Engineer: The binder covers a patch of strands and adjoining loops on a bacterial inclusion body protein, whose sequence here may represent a single domain.

The target is: MMSKTINVHVTIDTIALAKAYSNPSKDFNNPTGIGHNFSYMIATSNTISGSGTGDLNFSAQVGDTVRFFGNSASNNFEDAILLYGIDRFGGVEVFSPFMSLTFTKNGVSPSNQNVLPAHIGSQQFWFYQSSVIIAGTENYKVVFAFYKRDENGNPILFGYFQWDPTITVTG

The starting minibinder, 77 residues long, is: MTEEEKRERAILILSLMIESMERLVKENGDNVRVKSDSKNAMKSLGDSFKPLKIKDFPVDGKSFISFLKDVRDEVKQ

Backbone model:
């Protein structure tokens, strides 16, 4: 039986987050804990509940693959975020350890003068990936860095953040 | 959990990771790379990953698969 891939996209509302937390940690080992209302997780057709929230419930089978992708609401164009860990701390061990993987392969972007025809060229991609071990509910810490742009447009670290989603997999 | 149950669980997890990585490498070839921060994630599997103190953590997909297989063999001992 072929395993399926569930792609989970995490969007961070950086404007709301910066307003709520004006002096976040600058120590990546001690990220600032936040509420669940600043992150919006979307999975594909396997979602049962919690789409667009900071907690997620989806269906999967043992051996299925789960991937996590993260960005700001502006797609990192303005404020940028970078996931740097997905670490289990409680519940049933639903997922194997999350591995950060990178790839170089042809991607799709707008051509120089127009959006179409598309430019097809080498790009780097990356995500966190894990395998489903068993159905259940697990608590994770999802940690990310948040960058704001300075007056010259350069990303400058604003701080490190974490929230602790409950992730439920039903078989 | 008994020590045997811990070993069996570690073997299952490693086997699922190997299968997942094998599919990824089959589909993407030599373009798959594993970032070194993944080394810390592997520590959650306990003392089975003491070799992770080795300086040369594998960085390409094929080498990572071989590494996982070696660790699984060690756990099975």
């Amino acid at each position: 039986m072929m395993s399926k891939t569930i792609n989970v996209h995490v969007t961070i509302d950086t404007i709301a987050l910066a307003k709520a937390y004006s002096n976040p940690s600058k120590d990546f080992n001690n990220p600032t804990g936040i509420g669940h209302n600043f992150s919006y997780m979307i999975a594909t057709s396997n979602t049962i509940s919690g789409s667009g929230t900071g907690d997620l419930n989806f269906s999967a089978q043992v051996g299925d693959t789960v991937r996590f992708f993260g960005n700001s609401a502006s797609n990192n164009f303005e404020d940028a975020i970078l996931l740097y860990g997905i670490d289990r701390f409680g519940g049933v061990e639903v997922f194997s350890p999350f591995m950060s993987l990178t790839f170089t392969k042809n991607g799709v972007s707008p051509s120089n003068q127009n959006v179409l025809p598309a430019h097809i060229g080498s790009q780097q991609f990356w995500f966190y990936q894990s395998s489903v071990i068993i159905a259940g509910t697990e608590n994770y810490k999802v940690v990310f860095a948040f960058y704001k742009r300075d007056e010259n447009g350069n990303p400058i670290l604003f701080g490190y953040f974490q929230w602790d989603p409950t992730i439920t997999v039903t078989g | 959990m008994t020590e045997e149950e811990k070993r069996e669980r570690a073997i299952l997890i490693l086997s699922l990771m190997i299968e997942s990585m094998e599919r990824l490498v089959k589909e993407n070839g030599d373009n798959v790379r594993v970032k070194s921060d993944s080394k810390n994630a592997m520590k959650s599997l306990g003392d089975s990953f003491k070799p992770l103190k080795i300086k040369d953590f594998p960085v390409d997909g094929k080498s990572f698969i071989s590494f996982l297989k070696d660790v699984r063999d060690e756990v099975k001992q």

Analyst: Its first helix lies across that patch, a loop pairs with a target strand, and the second helix sits alongside. All structures and binding changes here are computed predictions, not laboratory measurements.

Engineer: What does L16E/R23E, in the first helix, do?

Analyst: It is expected to hurt. Binder position 16 keeps target I133 but loses V62, and position 23 gives up hydrogen bonds to target S3 and the G63 backbone. Placing a charge beside hydrophobic residues and losing those bonds could both contribute.

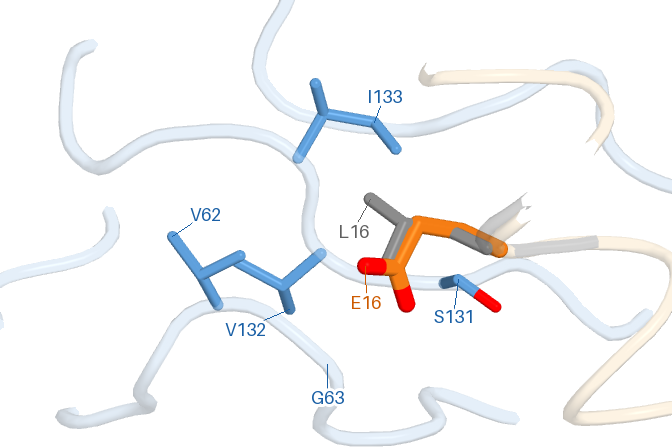
L16E is shown with the old side chain gray, the new one orange, and target residues including V62 and I133 blue. Here and below, any dashes link polar atoms that lie close in one sampled model; only those that persist from model to model count as bonds in the text.

Engineer: And S38Y/L45N, in the second helix?

Analyst: This step is predicted to be damaging. Binder S38 rests on target M99 and hydrogen-bonds to S100, whereas tyrosine, perhaps too bulky, finds no lasting contact. N45 only grazes target P97, where leucine packs.

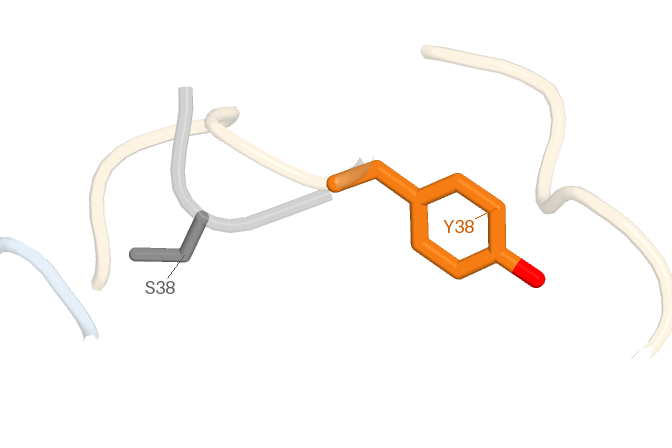
S38Y is shown with the old binder laid onto the new pose and no target residue close enough to draw.

Engineer: What about the loop replacements K35L/D60T?

Analyst: They are expected to help, and they enter the baseline. Like lysine, L35 pairs its backbone with target S100 and lies against S100 and T102. Position 60 has no stable target contact either way. Leucine may suit the strand surface better, but the contacts don't settle the cause.

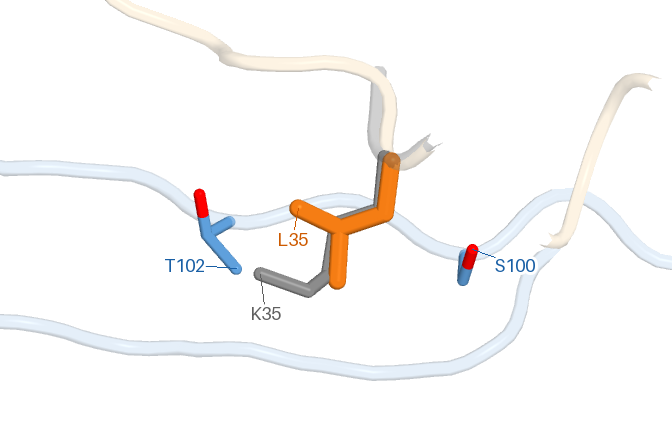
K35L is shown beside target S100 and T102.

Engineer: How does I13F/M17Q fare on that baseline?

Analyst: It is predicted to be very damaging. In the baseline, I13 touches target S96 and I133, and M17 touches target S96 and M99. The altered binder cannot be placed reliably, so crowding or lost hydrophobic packing is only a guess.

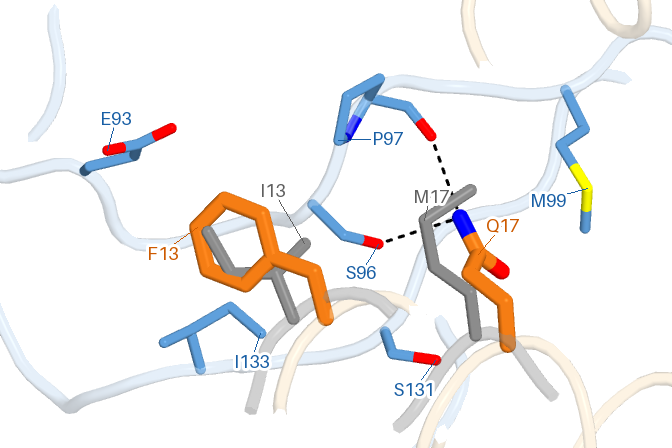
I13F/M17Q is shown with target S96, P97, M99 and I133.

Engineer: What happens with L16Q/R33T?

Analyst: The pair is expected to hurt. Position 16 still meets target S131 and I133, and position 33 keeps its backbone pairing with target T102, so the contacts leave the decline unexplained.

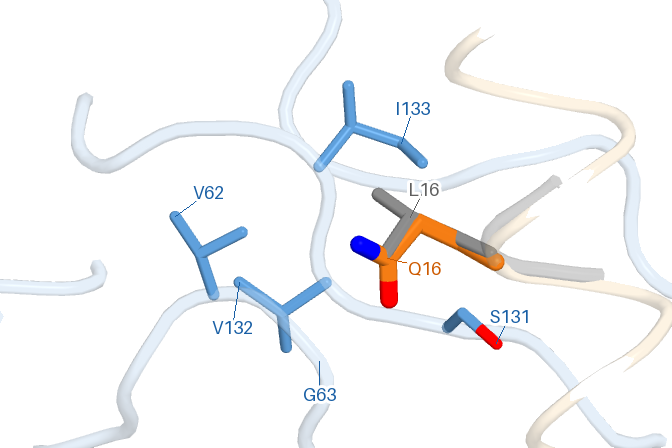
L16Q is shown near target V62, S131 and I133.

Engineer: And I13T/N31S?

Analyst: That is predicted to be advantageous, and both carry forward. The smaller T13, branched like isoleucine, still meets target S96 and I133. In the binder loop, S31 rests against target T104, replacing asparagine's contact with F103 and bond to the T104 backbone. Neither replacement can take the credit alone.

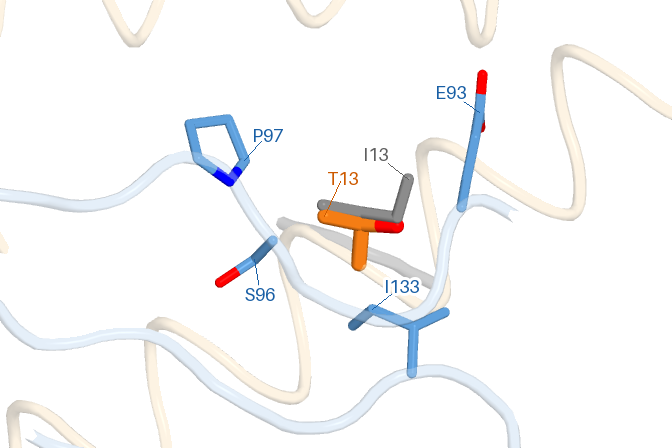
I13T is shown with target E93, S96, P97 and I133.

Engineer: What comes of L16V/N28W?

Analyst: It is expected to hurt badly. The shorter V16 keeps target I133 but loses G63. W28 lies against target F103 and K105 without asparagine's hydrogen bond to K105, which suggests that added bulk does not make up for these losses.

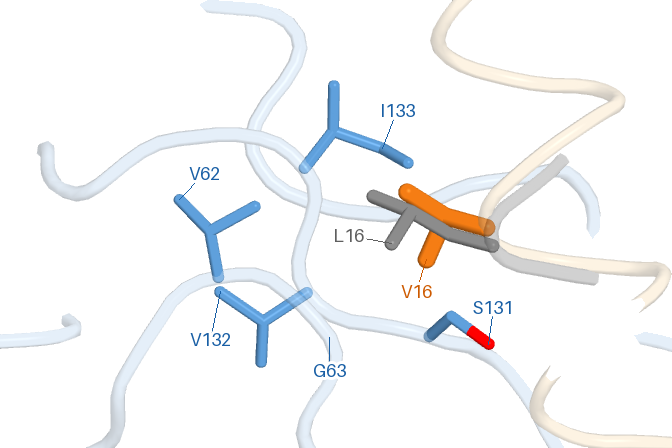
L16V is shown near target G63 and I133.

Engineer: How about V34F/D37K, where the loop meets the second helix?

Analyst: This is predicted to be highly damaging. F34 stays on target L101, but K37 trades aspartate's hydrogen bonds to target S100 and Y128 for contact with Y84 and a salt bridge to D87. Binder M17 and L45 also lose target M99 and P97 respectively, so the new charge pair may come at the expense of the wider fit.

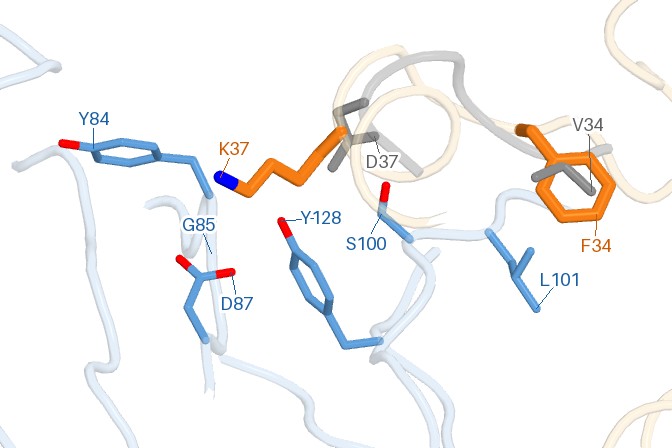
V34F/D37K is shown with target Y84, D87, S100, L101 and Y128.

Engineer: What about L16M/S38E?

Analyst: It is expected to hurt considerably. M16 exchanges target G63 for V62 while keeping I133. E38 loses serine's hold on target M99 and S100, and its binder neighbors follow: D37 loses S100, and M42 loses M99. A longer, charged side chain probably fits poorly at position 38.

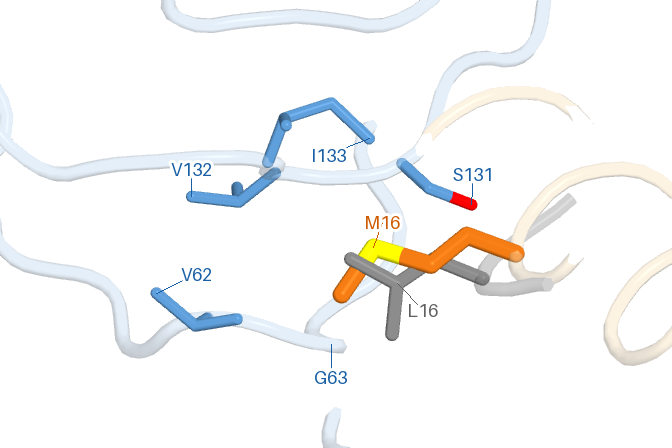
L16M is shown beside target V62, G63 and I133.

Engineer: And R9K/D37N?

Analyst: The step is predicted to be tolerated, with essentially no change, so the baseline stays. K9 preserves the salt bridge to target E93. N37 keeps the bonds to target S100 and Y128 and adds one to the Y84 backbone, suggesting that hydrogen bonding matters more here than negative charge.

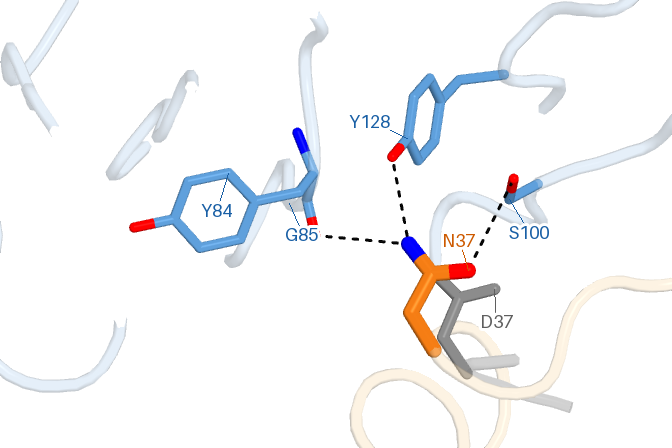
D37N is shown with target Y84, S100 and Y128.

Engineer: What does L12E/L16F do?

Analyst: It is predicted to be damaging. E12 loses leucine's faint contact with target I133, while F16 adds target V62 to G63 and I133. Touching more of the target need not mean fitting it better.

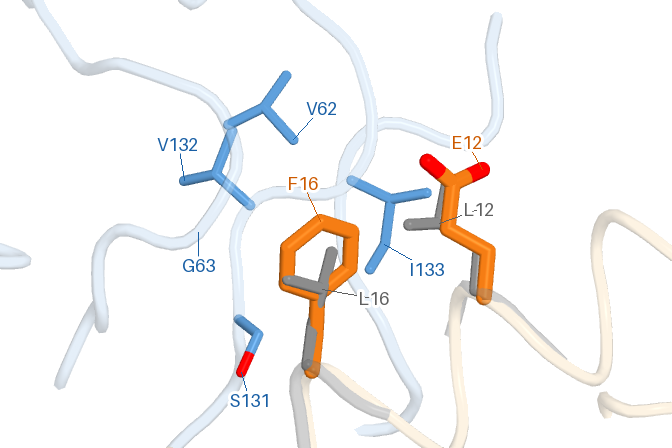
L12E/L16F is shown near target V62, G63 and I133.

Engineer: How does L24W/D47G turn out?

Analyst: It is expected to hurt a great deal. W24 sits on target F103 as leucine does, and position 47 has no lasting target contact, though binder L16 loses target G63. Tryptophan might shift the first helix, or glycine destabilize the second, but the contacts establish neither.

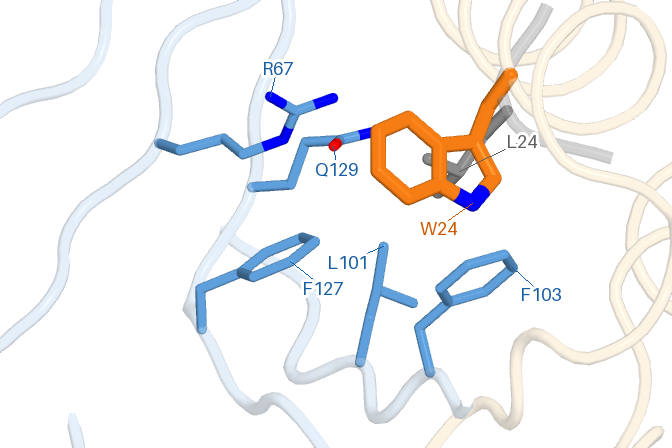
L24W is shown with target R67, L101, F103 and Q129.

Engineer: Suppose the step is L16F/S38L?

Analyst: That is predicted to be severely damaging. F16 reaches target V62 and S131 as well as G63 and I133. L38 still touches target M99, but the bonds to S100 vanish and binder M42 loses M99. Serine's small size and hydroxyl plausibly matter, although it is never replaced alone.

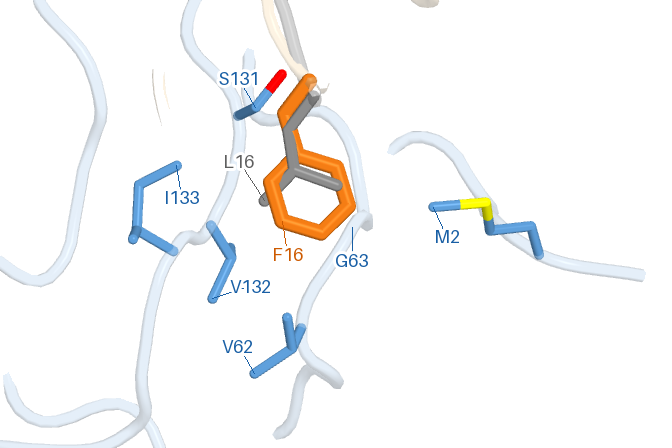
L16F is shown among target V62, G63, S131 and I133.

Engineer: And R33E/M42Q?

Analyst: This pair is expected to hurt. E33 retains the backbone pairing with target T102, but the polar Q42 leaves target M99, and binder D37 loses its bonds to target S100 and Y128. The second helix seems less well seated.

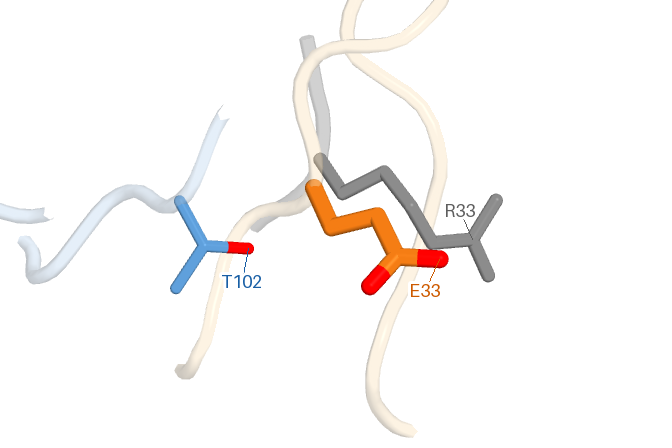
R33E is shown beside target T102.

Engineer: What about A10V/L45F?

Analyst: It is predicted to be advantageous and becomes the baseline. F45 takes over leucine's contact with target P97, which binder M17 now reaches too. Position 10 makes no persistent target contact before or after. Aromatic rings often stack well on proline, a possible explanation, though valine may contribute indirectly.

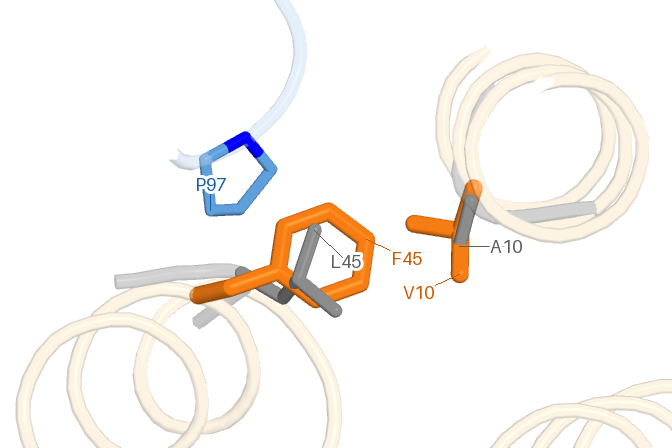
A10V/L45F is shown with target P97.

Engineer: How does M17L/V34F compare?

Analyst: It is expected to hurt substantially. L17 keeps target S96 but loses P97 and M99, while F34 adds target M99 to L101. Methionine's flexible reach may matter, but V34F appears in both this and an earlier steep decline, so its bulk is also suspect.

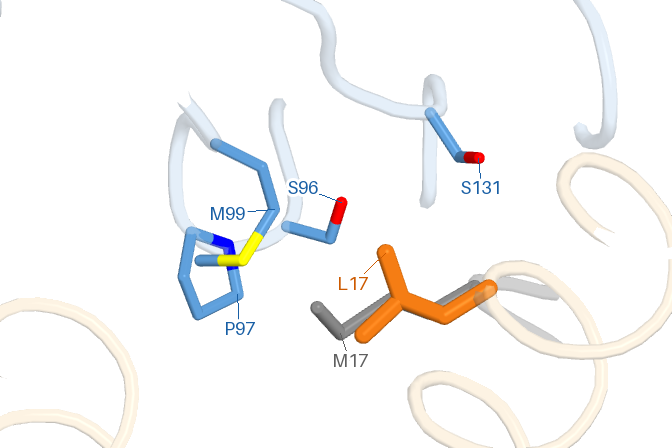
M17L is shown with target S96, P97, M99 and S131.

Engineer: And R23Y/L35V?

Analyst: The combination is predicted to be damaging. Y23 loses arginine's hydrogen bond to target S3. V35 keeps its pairing with target S100 but no longer reaches T102. Nearby, binder D37 loses its bonds to target S100 and Y128, and binder S38 loses one to S100, hinting at a loosened junction between loop and helix.

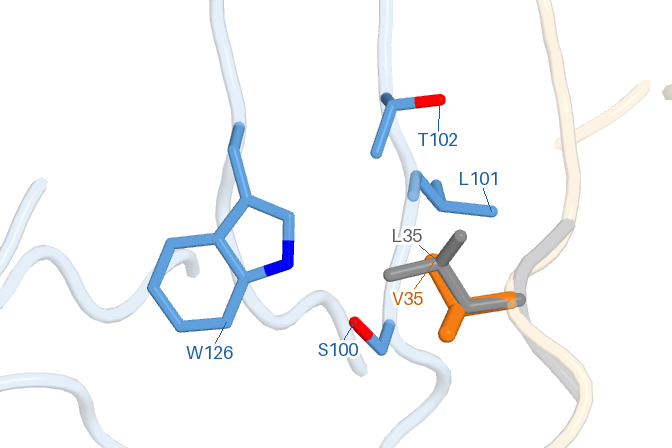
L35V is shown with target S100, L101, T102 and W126.

Engineer: Which design comes out best overall?

Analyst: The one carrying A10V/I13T/N31S/K35L/L45F/D60T. It is predicted to bind far better than the start, with a confidently modelled interface.

Its sequence is: MTEEEKRERVILTLSLMIESMERLVKENGDSVRVLSDSKNAMKSFGDSFKPLKIKDFPVTGKSFISFLKDVRDEVKQ

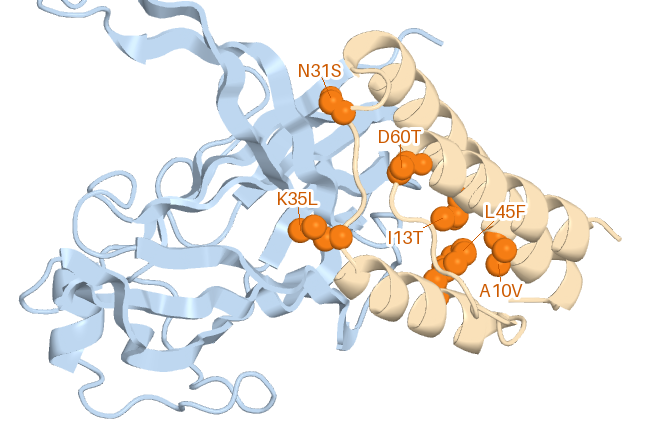
The final complex is shown with the target pale blue, the binder pale orange, and side chains that differ from the start as orange spheres.

Engineer: So what does this target want from a binder?

Analyst: The predictions favor hydrophobic packing bordered by well-placed hydrogen bonds. In the first helix, that means compact T13 and medium-sized L16 against target I133, flexible M17 across target S96, P97 and M99, and nonpolar M21 and L24 on target L101 and F103. Polar S20, R23 and N28 bond to target S131, S3 and K105 respectively.

In the binder loop, they favor backbone pairing from positions 33 and 35 to target T102 and S100, with a small residue at 31, valine at 34 and leucine at 35. The second helix does best with aspartate or asparagine at 37 for target S100 and Y128, serine at 38, methionine at 42 on target M99, and an aromatic ring at 45 on target P97. Binder F64 also covers M99 from the third helix.

They disfavor larger residues at binder positions 24, 28, 34 and 38, lysine at 37, and giving up L16, M17, R23 or M42. Because every step pairs two replacements, each single-position preference remains an inference.